User: The target is a plasmid stability protein from Erwiniaceae.

Target sequence: MDTRRKIQFYINPKSSLGEAYADSHTDETPQGERGRLWKAAMLSGFALERIDPRLPFLLSELLSENTTAEEVLQVIRAVSPKSATAQTLSQAESVPEPAEASPNATVDETRSNARGMFGGS

Starting binder: SEARYRRLARRLDELMAIFREHQRRTGDTSDEANVGRLIARRSAEEPRLSESALIEQIDFLEGYLARALQ

Predicted starting complex, target first:
Amino acid sequence: MDTRRKIQFYINPKSSLGEAYADSHTDETPQGERGRLWKAAMLSGFALERIDPRLPFLLSELLSENTTAEEVLQVIRAVSPKSATAQTLSQAESVPEPAEASPNATVDETRSNARGMFGGS
Amino acid sequence: SEARYRRLARRLDELMAIFREHQRRTGDTSDEANVGRLIARRSAEEPRLSESALIEQIDFLEGYLARALQ
């Protein structure tokens, strides 16, 4: 007996900024990876329910291609229970590793910026 | 269902006006206030919010303002 459940739905990039982002992100994802991408996104939404049952809905309504990591964290903090989850996120944010990772990211961004500035002129 | 949609849209606009006035008076920088500002930006930029999006945003703002106006 097949125990798999098939989930099927449509997204429409004209319906919301979040669906436009998801559509573009799917197009940029190799065909063989798209199923894993969507399954991971769905399970992540269920994981976010453990913080607050409205969190996946609120995040999905506020998503766009311009949504920042800071904005996502602000939403999570705003709905989180005050003691446990907020403290955990605070500890994760205060681990200082960006200095050593920054040189590698800076080099990659410098090449991208140089290409953009070179092309823009 | 159009009439219901219009009532929800008006309610959100009312809550946004109250929220903006409260922000000017208090300068609240909490995470909840930041989410309220994000809601305001997205509502102004979206072509049309779904009915469920209106309900969720209304519920968030009502919760915030109920605490702030104690």
């Amino acid at each position: 007996m097949d125990t798999r459940r098939k989930i099927q739905f449509y997204i429409n990039p004209k319906s919301s900024l979040g669906e436009a982002y998801a559509d573009s992100h799917t197009d940029e994802t190799p065909q063989g990876e798209r199923g894993r991408l969507w399954k991971a996104a769905m399970l992540s939404g269920f994981a976010l329910e453990r913080i607050d049952p409205r969190l996946p809905f609120l995040l999905s309504e506020l998503l766009s291609e311009n949504t920042t990591a800071e904005e996502v964290l602000q939403v999570i903090r705003a709905v989180s229970p005050k003691s446990a989850t907020a403290q955990t996120l605070s500890q994760a944010e205060s681990v200082p590793e960006p200095a050593e990772a920054s040189p590698n990211a800076t080099v990659d961004e410098t090449r991208s910026n140089a290409r953009g500035m070179f092309g823009g002129s | 269902s159009e009439a219901r949609y219009r009532r929800l849209a008006r309610r959100l606009d009312e809550l946004m006006a109250i929220f903006r006035e409260h922000q000017r008076r208090t300068g609240d920088t909490s995470d909840e206030a930041n989410v309220g500002r994000l809601i305001a930006r997205r509502s102004a930029e979206e072509p049309r919010l779904s009915e469920s999006a209106l309900i969720e945003q209304i519920d968030f703002l009502e919760g915030y303002l109920a605490r702030a106006l104690q």

Model: All structures and binding effects here, however plausible, are computed rather than measured.

User: What happens on changing binder leucine 38 to arginine and aspartate 59 to lysine?

Model: Leu38, in helix 2, touches target Leu62 and Glu71; Asp59, in helix 3, forms a salt bridge with target Arg54. Predicted affinity falls sharply, and no reliable pose emerges. Charge beside target Leu62 and repulsion from Arg54 could both contribute.

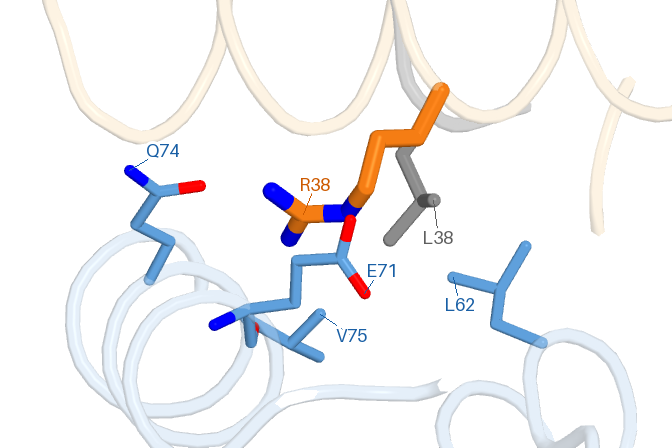
Leucine 38 to arginine, old side chain gray and new orange, with target Leu62 and Glu71 in blue. The close-ups each come from a single predicted structure, whose polar contacts are dashed; the discussion ignores those that don't recur across predictions.

User: What about aspartate 31 to glycine and glutamate 46 to leucine?

Model: Asp31, in helix 2, meets target Arg77 and Ala78. Glu46, in a loop, touches target Ser16 and Leu17, hydrogen-bonding to the latter's backbone. This candidate ranks far lower than the start. Its placement is uncertain, but leucine's side chain cannot make that bond, and glycine may loosen the helix.

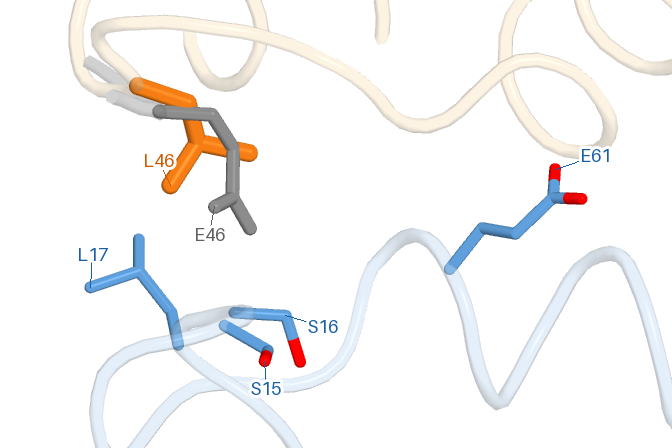
Glutamate 46 to leucine, near target Ser16 and Leu17.

User: Alanine 53 to leucine and glutamate 56 to lysine?

Model: Both helix 3 residues contact target Glu61, and Glu56 also touches target Phe57 and pairs with Arg54. The predicted effect is strongly negative, with no dependable pose. Charge reversal near Arg54 or crowding at Glu61 may be responsible.

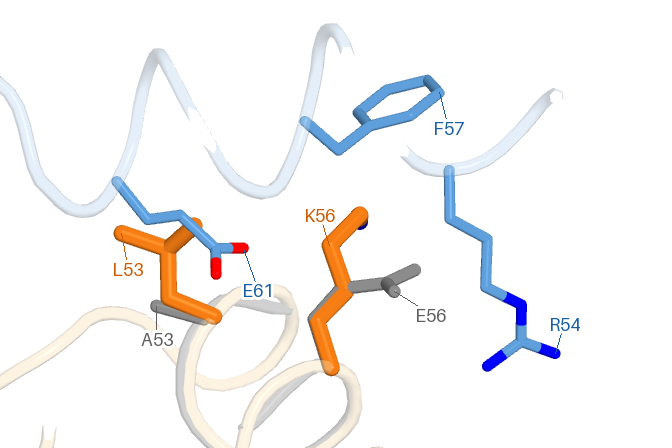
Alanine 53 to leucine and glutamate 56 to lysine, with target Arg54, Phe57 and Glu61.

User: Glutamate 32 to aspartate and leucine 38 to isoleucine?

Model: Glu32, in helix 2, rests against target Ala78, and Leu38 against target Leu62 and Glu71. The pair is expected to hurt. No trustworthy pose explains why, though such conservative changes suggest that shape matters.

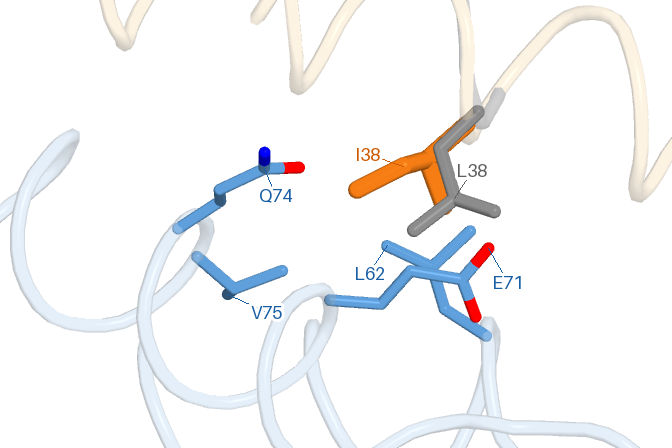
Leucine 38 to isoleucine, near target Leu62 and Glu71.

User: Leucine 38 to glycine and arginine 48 to histidine?

Model: Leu38 lies against target Leu62 and Glu71, while the binder's loop residue Arg48 has no consistent partner. Predicted affinity falls steeply. The binder cannot be placed reliably; glycine probably sacrifices both packing and helix stability.

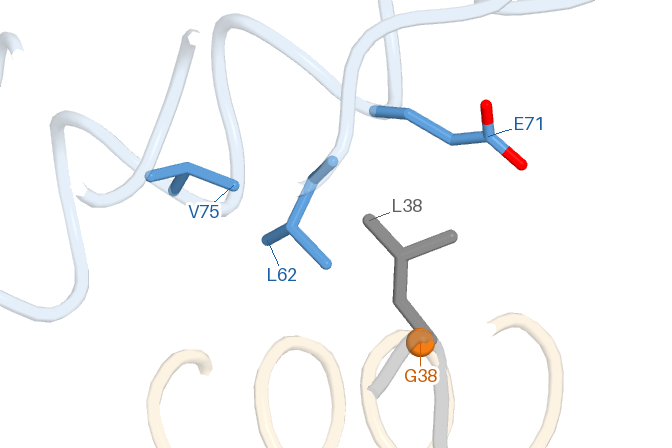
Leucine 38 to glycine, with target Leu62, Glu71 and Val75.

User: Glutamate 32 to asparagine and arginine 42 to glutamine?

Model: Glu32 touches target Ala78. Arg42, in helix 2, contacts target Leu17 and Leu62 and hydrogen-bonds to the Leu62 backbone. The combination is computed to be highly unfavorable. Without a credible pose, the cause remains unclear.

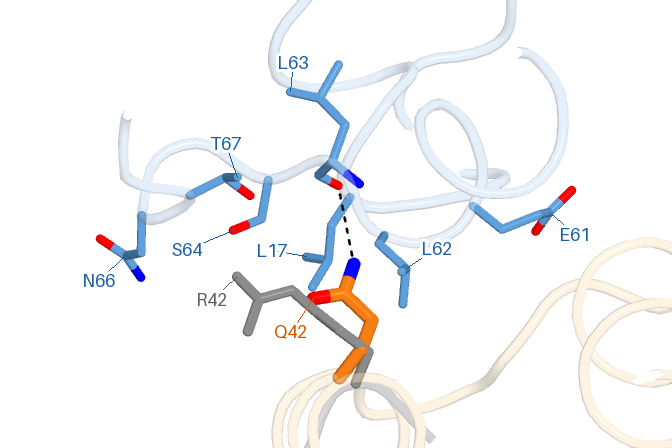
Arginine 42 to glutamine, near target Leu17 and Leu62.

User: Threonine 26 to alanine and glutamine 57 to methionine?

Model: Thr26, in helix 1, makes no lasting target contact, and Gln57, in helix 3, grazes target Leu62. Predicted affinity rises greatly, making this the current lead. Met57 only brushes target Glu61 and Leu62, but binder Glu56 and Phe60 now reach target Leu58, while binder Val35 leaves target Ala78. Methionine may help seat helix 3 on the hydrophobic surface, or alanine may stabilize helix 1.

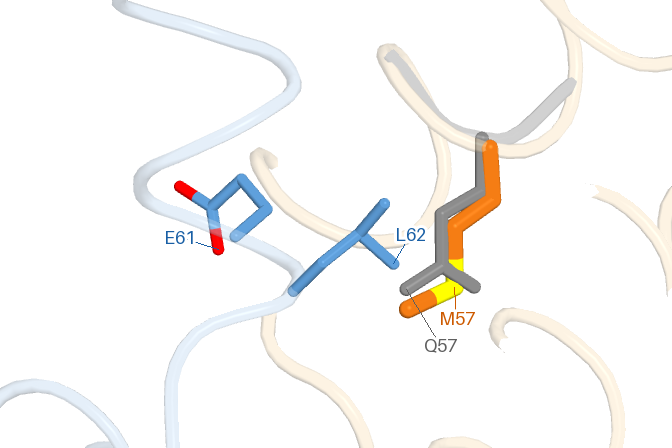
Glutamine 57 to methionine, beside target Glu61 and Leu62.

User: On that lead, what about arginine 42 to valine and methionine 57 to valine?

Model: Here Arg42 touches target Leu17 and Leu62 and bonds to the backbone of Glu61 and Leu63; Met57 skims target Glu61 and Leu62. The candidate ranks lower. Both valines reach only Leu62, Val57 faintly, and binder Glu56 loses its salt bridge. Valine is probably too short at one or both sites, and its side chain cannot hydrogen-bond.

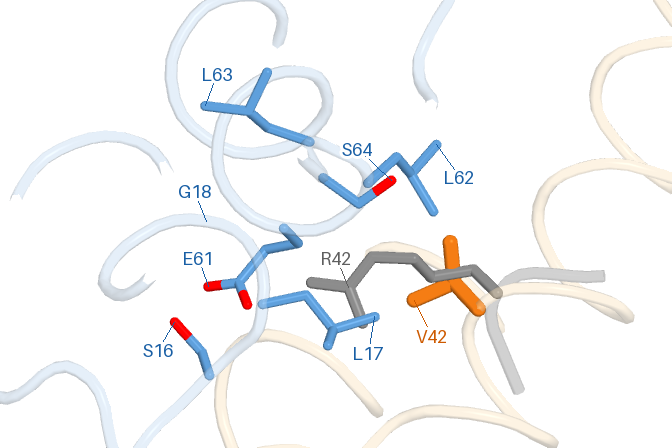
Arginine 42 to valine, with target Leu17, Glu61, Leu62 and Leu63.

User: Glutamate 56 to leucine and glycine 63 to arginine?

Model: Glu56 pairs with target Arg54 and touches target Phe57, Leu58 and Glu61; binder Gly63, in helix 3, has no regular contact. The predicted effect is negative. Leu56 touches only target Arg54 and Phe57, and binder Arg63 sits near Arg54, apparently replacing attraction with repulsion.

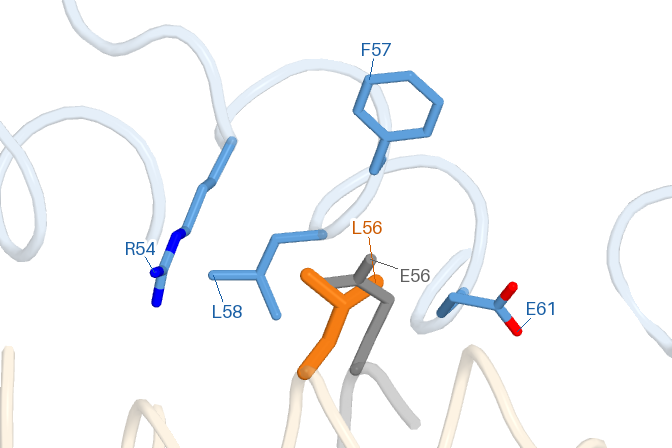
Glutamate 56 to leucine, with target Arg54, Phe57, Leu58 and Glu61.

User: Methionine 57 to phenylalanine and aspartate 59 to tyrosine?

Model: Met57 lightly contacts target Glu61 and Leu62, and Asp59 forms a salt bridge with target Arg54. This candidate ranks higher and becomes the current lead. Binder Phe57 settles against target Leu58, Glu61 and Leu62, Tyr59 lies against target Arg54, and binder Glu45 reaches target Leu17. Broader aromatic packing plausibly outweighs the lost salt bridge, though neither change is isolated.

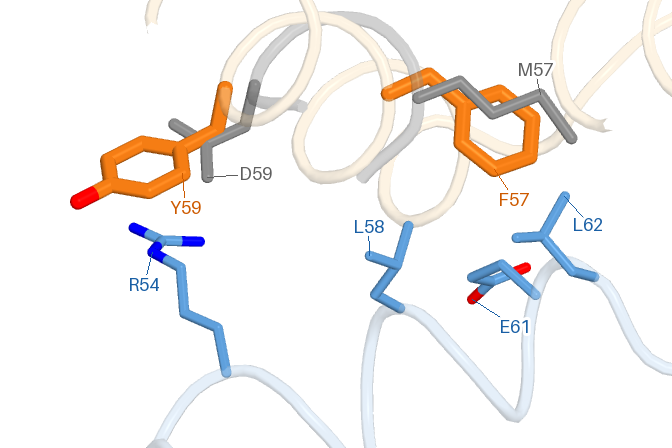
Methionine 57 to phenylalanine and aspartate 59 to tyrosine, with target Arg54, Leu58, Glu61 and Leu62.

User: From there, glutamate 56 to methionine and phenylalanine 57 to histidine?

Model: Glu56 engages target Arg54, Phe57 and Glu61, while the binder's own Phe57 covers target Leu58, Glu61 and Leu62. These changes are expected to hurt considerably. Met56 loses the salt bridge and target Glu61, and His57 misses target Leu58. Both the missing charge and the smaller, more polar ring could matter.

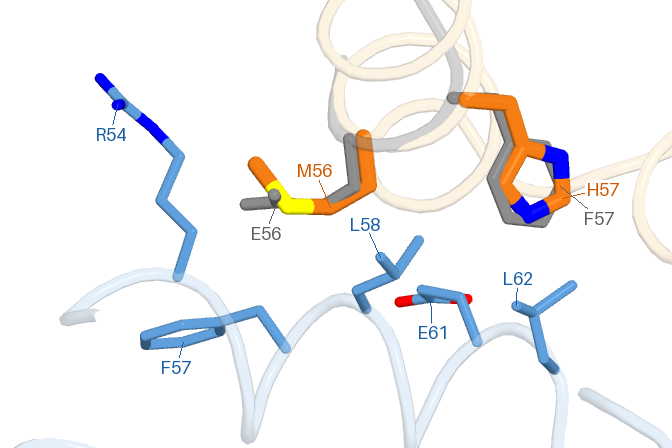
Glutamate 56 to methionine and phenylalanine 57 to histidine, near target Arg54, Leu58 and Glu61.

User: Glutamate 46 to alanine and phenylalanine 57 to isoleucine?

Model: Glu46 holds target Ser16 and Leu17; binder Phe57 spans target Leu58, Glu61 and Leu62. Predicted affinity falls sharply. Both replacements make only glancing contact, and the binder shifts, bringing its Pro47 onto target Ser16 and Leu17 while its Arg42 loses the bonds to the target backbone. The smaller side chains seem unable to maintain the alignment.

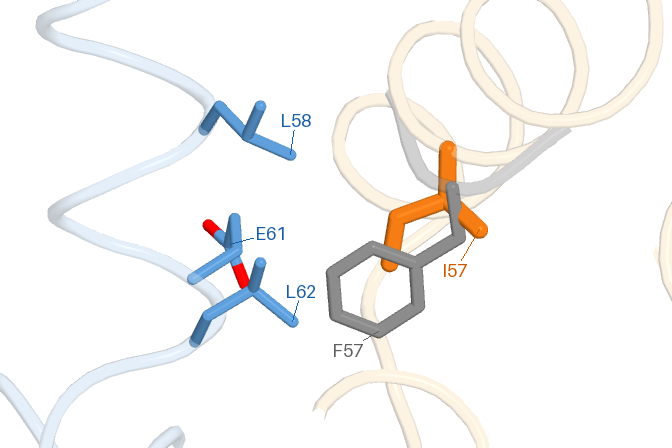
Phenylalanine 57 to isoleucine, with target Leu58, Glu61 and Leu62.

User: Arginine 41 to asparagine and tyrosine 59 to glutamate?

Model: Arg41, in helix 2, forms a salt bridge with target Glu71, and Tyr59 leans on target Arg54. The pair is computed to be unfavorable. Asn41 has no stable contact, while Glu59 touches Arg54 and pairs with its charge. That new bridge apparently cannot offset losing the old one, the ring, or both.

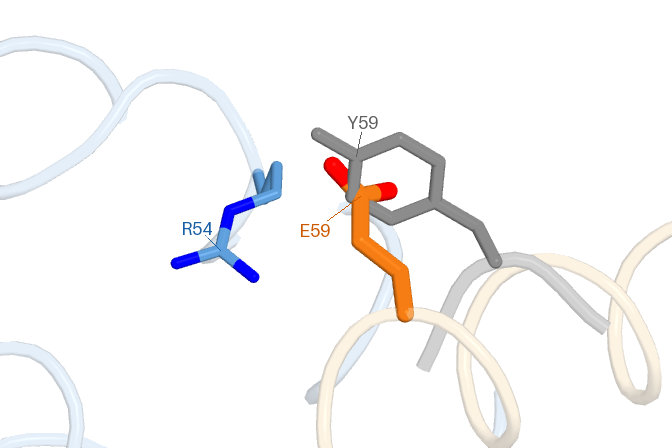
Tyrosine 59 to glutamate, beside target Arg54.

User: Leucine 38 to tryptophan and glutamate 46 to leucine?

Model: In the current lead, Leu38 touches target Glu71, and Glu46 meets target Ser16 and Leu17. The candidate ranks lower. Trp38 spreads across target Leu62, Thr67, Glu71 and Val75, but Leu46 loses Ser16 and the Leu17 hydrogen bond, and binder Arg42 releases target Leu63. The added packing may not repay those bonds.

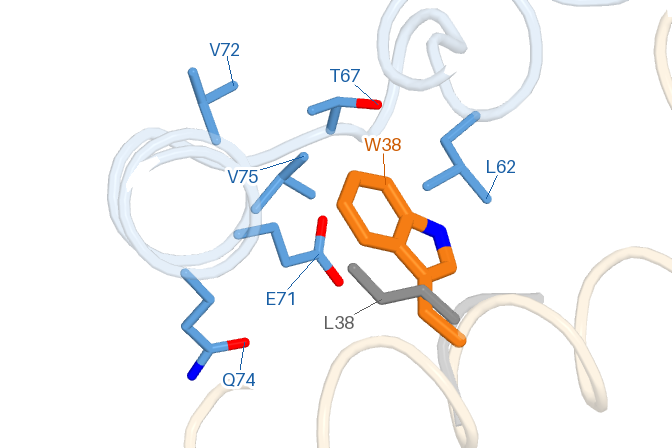
Leucine 38 to tryptophan, with target Leu62, Thr67, Glu71 and Val75.

User: Arginine 25 to lysine and arginine 42 to glutamine?

Model: Arg25, in helix 1, has no persistent target partner. Arg42 touches target Leu17 and Leu62 and bonds to the backbone from Glu61 to Leu63. Predicted affinity is about unchanged, so the current lead stays. Gln42 still touches Leu62 and bonds to Glu61 and Leu63, suggesting that hydrogen bonding matters more than charge here. The earlier drop with this glutamine may reflect its companion, Asn32, or the different background.

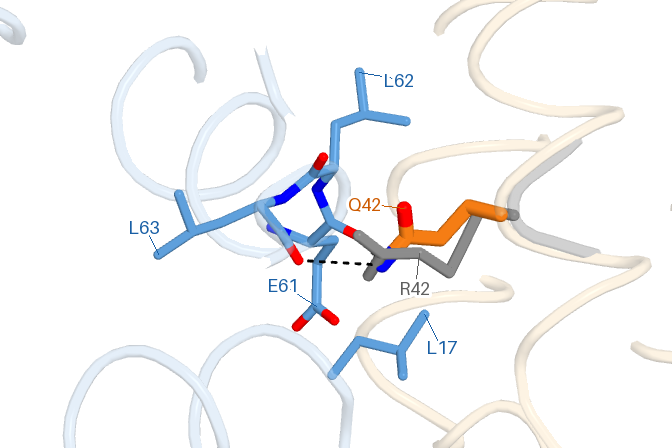
Arginine 42 to glutamine, with target Leu17, Glu61, Leu62 and Leu63.

User: Glutamate 46 to valine and phenylalanine 57 to arginine?

Model: Glu46 contacts target Ser16 and Leu17, and binder Phe57 rests on target Leu58, Glu61 and Leu62. The predicted effect is strongly negative. Val46 loses steady contact, and Arg57 merely grazes Glu61 and Leu62. Valine cannot supply the hydrogen bond, and arginine probably suits the leucines poorly.

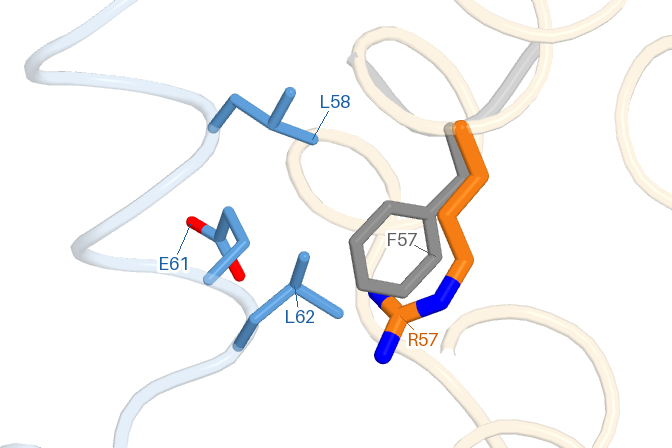
Phenylalanine 57 to arginine, near target Leu58, Glu61 and Leu62.

User: Glutamate 45 to tryptophan and phenylalanine 57 to lysine?

Model: Glu45, in helix 2, touches target Leu17; binder Phe57 covers target Leu58, Glu61 and Leu62. This candidate ranks far lower. No reliable pose results, so charge on the leucine patch and crowding by tryptophan are only possible explanations.

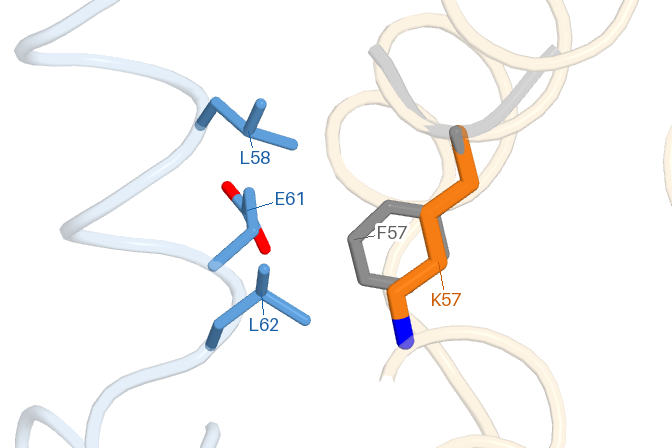
Phenylalanine 57 to lysine, with target Leu58, Glu61 and Leu62.

User: Glutamate 32 to phenylalanine and glutamate 56 to aspartate?

Model: Glu32 meets target Ala78, and Glu56 engages target Arg54, Phe57 and Glu61. The changes are computed to be very unfavorable. Phe32 touches target Ala78 and Gln87. Asp56 keeps the salt bridge but loses target Phe57 and brings its charge close to Glu61. Length may therefore matter alongside charge, although Phe32 could also contribute.

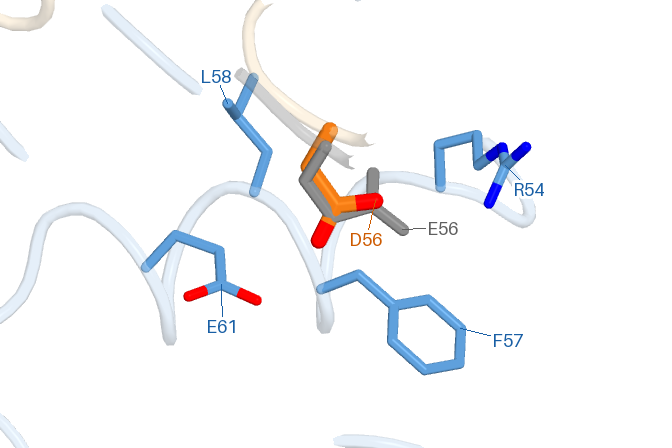
Glutamate 56 to aspartate, with target Arg54, Phe57 and Glu61.

User: Which design ranks highest overall?

Model: The one carrying threonine 26 to alanine, glutamine 57 to phenylalanine (by way of methionine) and aspartate 59 to tyrosine. Its predicted affinity is far above the start's, and its interface is modelled with confidence.

Final sequence: SEARYRRLARRLDELMAIFREHQRRAGDTSDEANVGRLIARRSAEEPRLSESALIEFIYFLEGYLARALQ

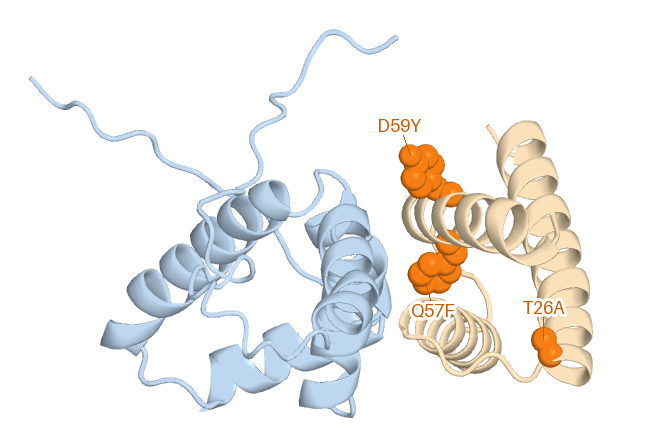
The final complex, target pale blue and binder pale orange, with side chains that differ from the start as orange spheres.

User: What does this target want from a binder?

Model: The predictions favor hydrophobic packing bordered by well-placed polar contacts, though paired changes make each preference an inference. On binder helix 3, that means phenylalanine at 57 over target Leu58 and Leu62, tyrosine at 59 against target Arg54, and glutamate at 56, long enough to pair with Arg54 while touching target Phe57.

For the exposed target backbone, they favor binder Glu46 at target Leu17 and a long hydrogen-bond donor at binder position 42, arginine or glutamine in the final background, near target Glu61 to Leu63. They also favor keeping binder Asp31, Glu32, Leu38 and Arg41 along the target helix bearing Glu71, Arg77 and Ala78.

They disfavor positive charge facing target Arg54 and, on the binder, nonpolar replacements at 46 or 56 and beta-branched, polar or positively charged side chains at 57.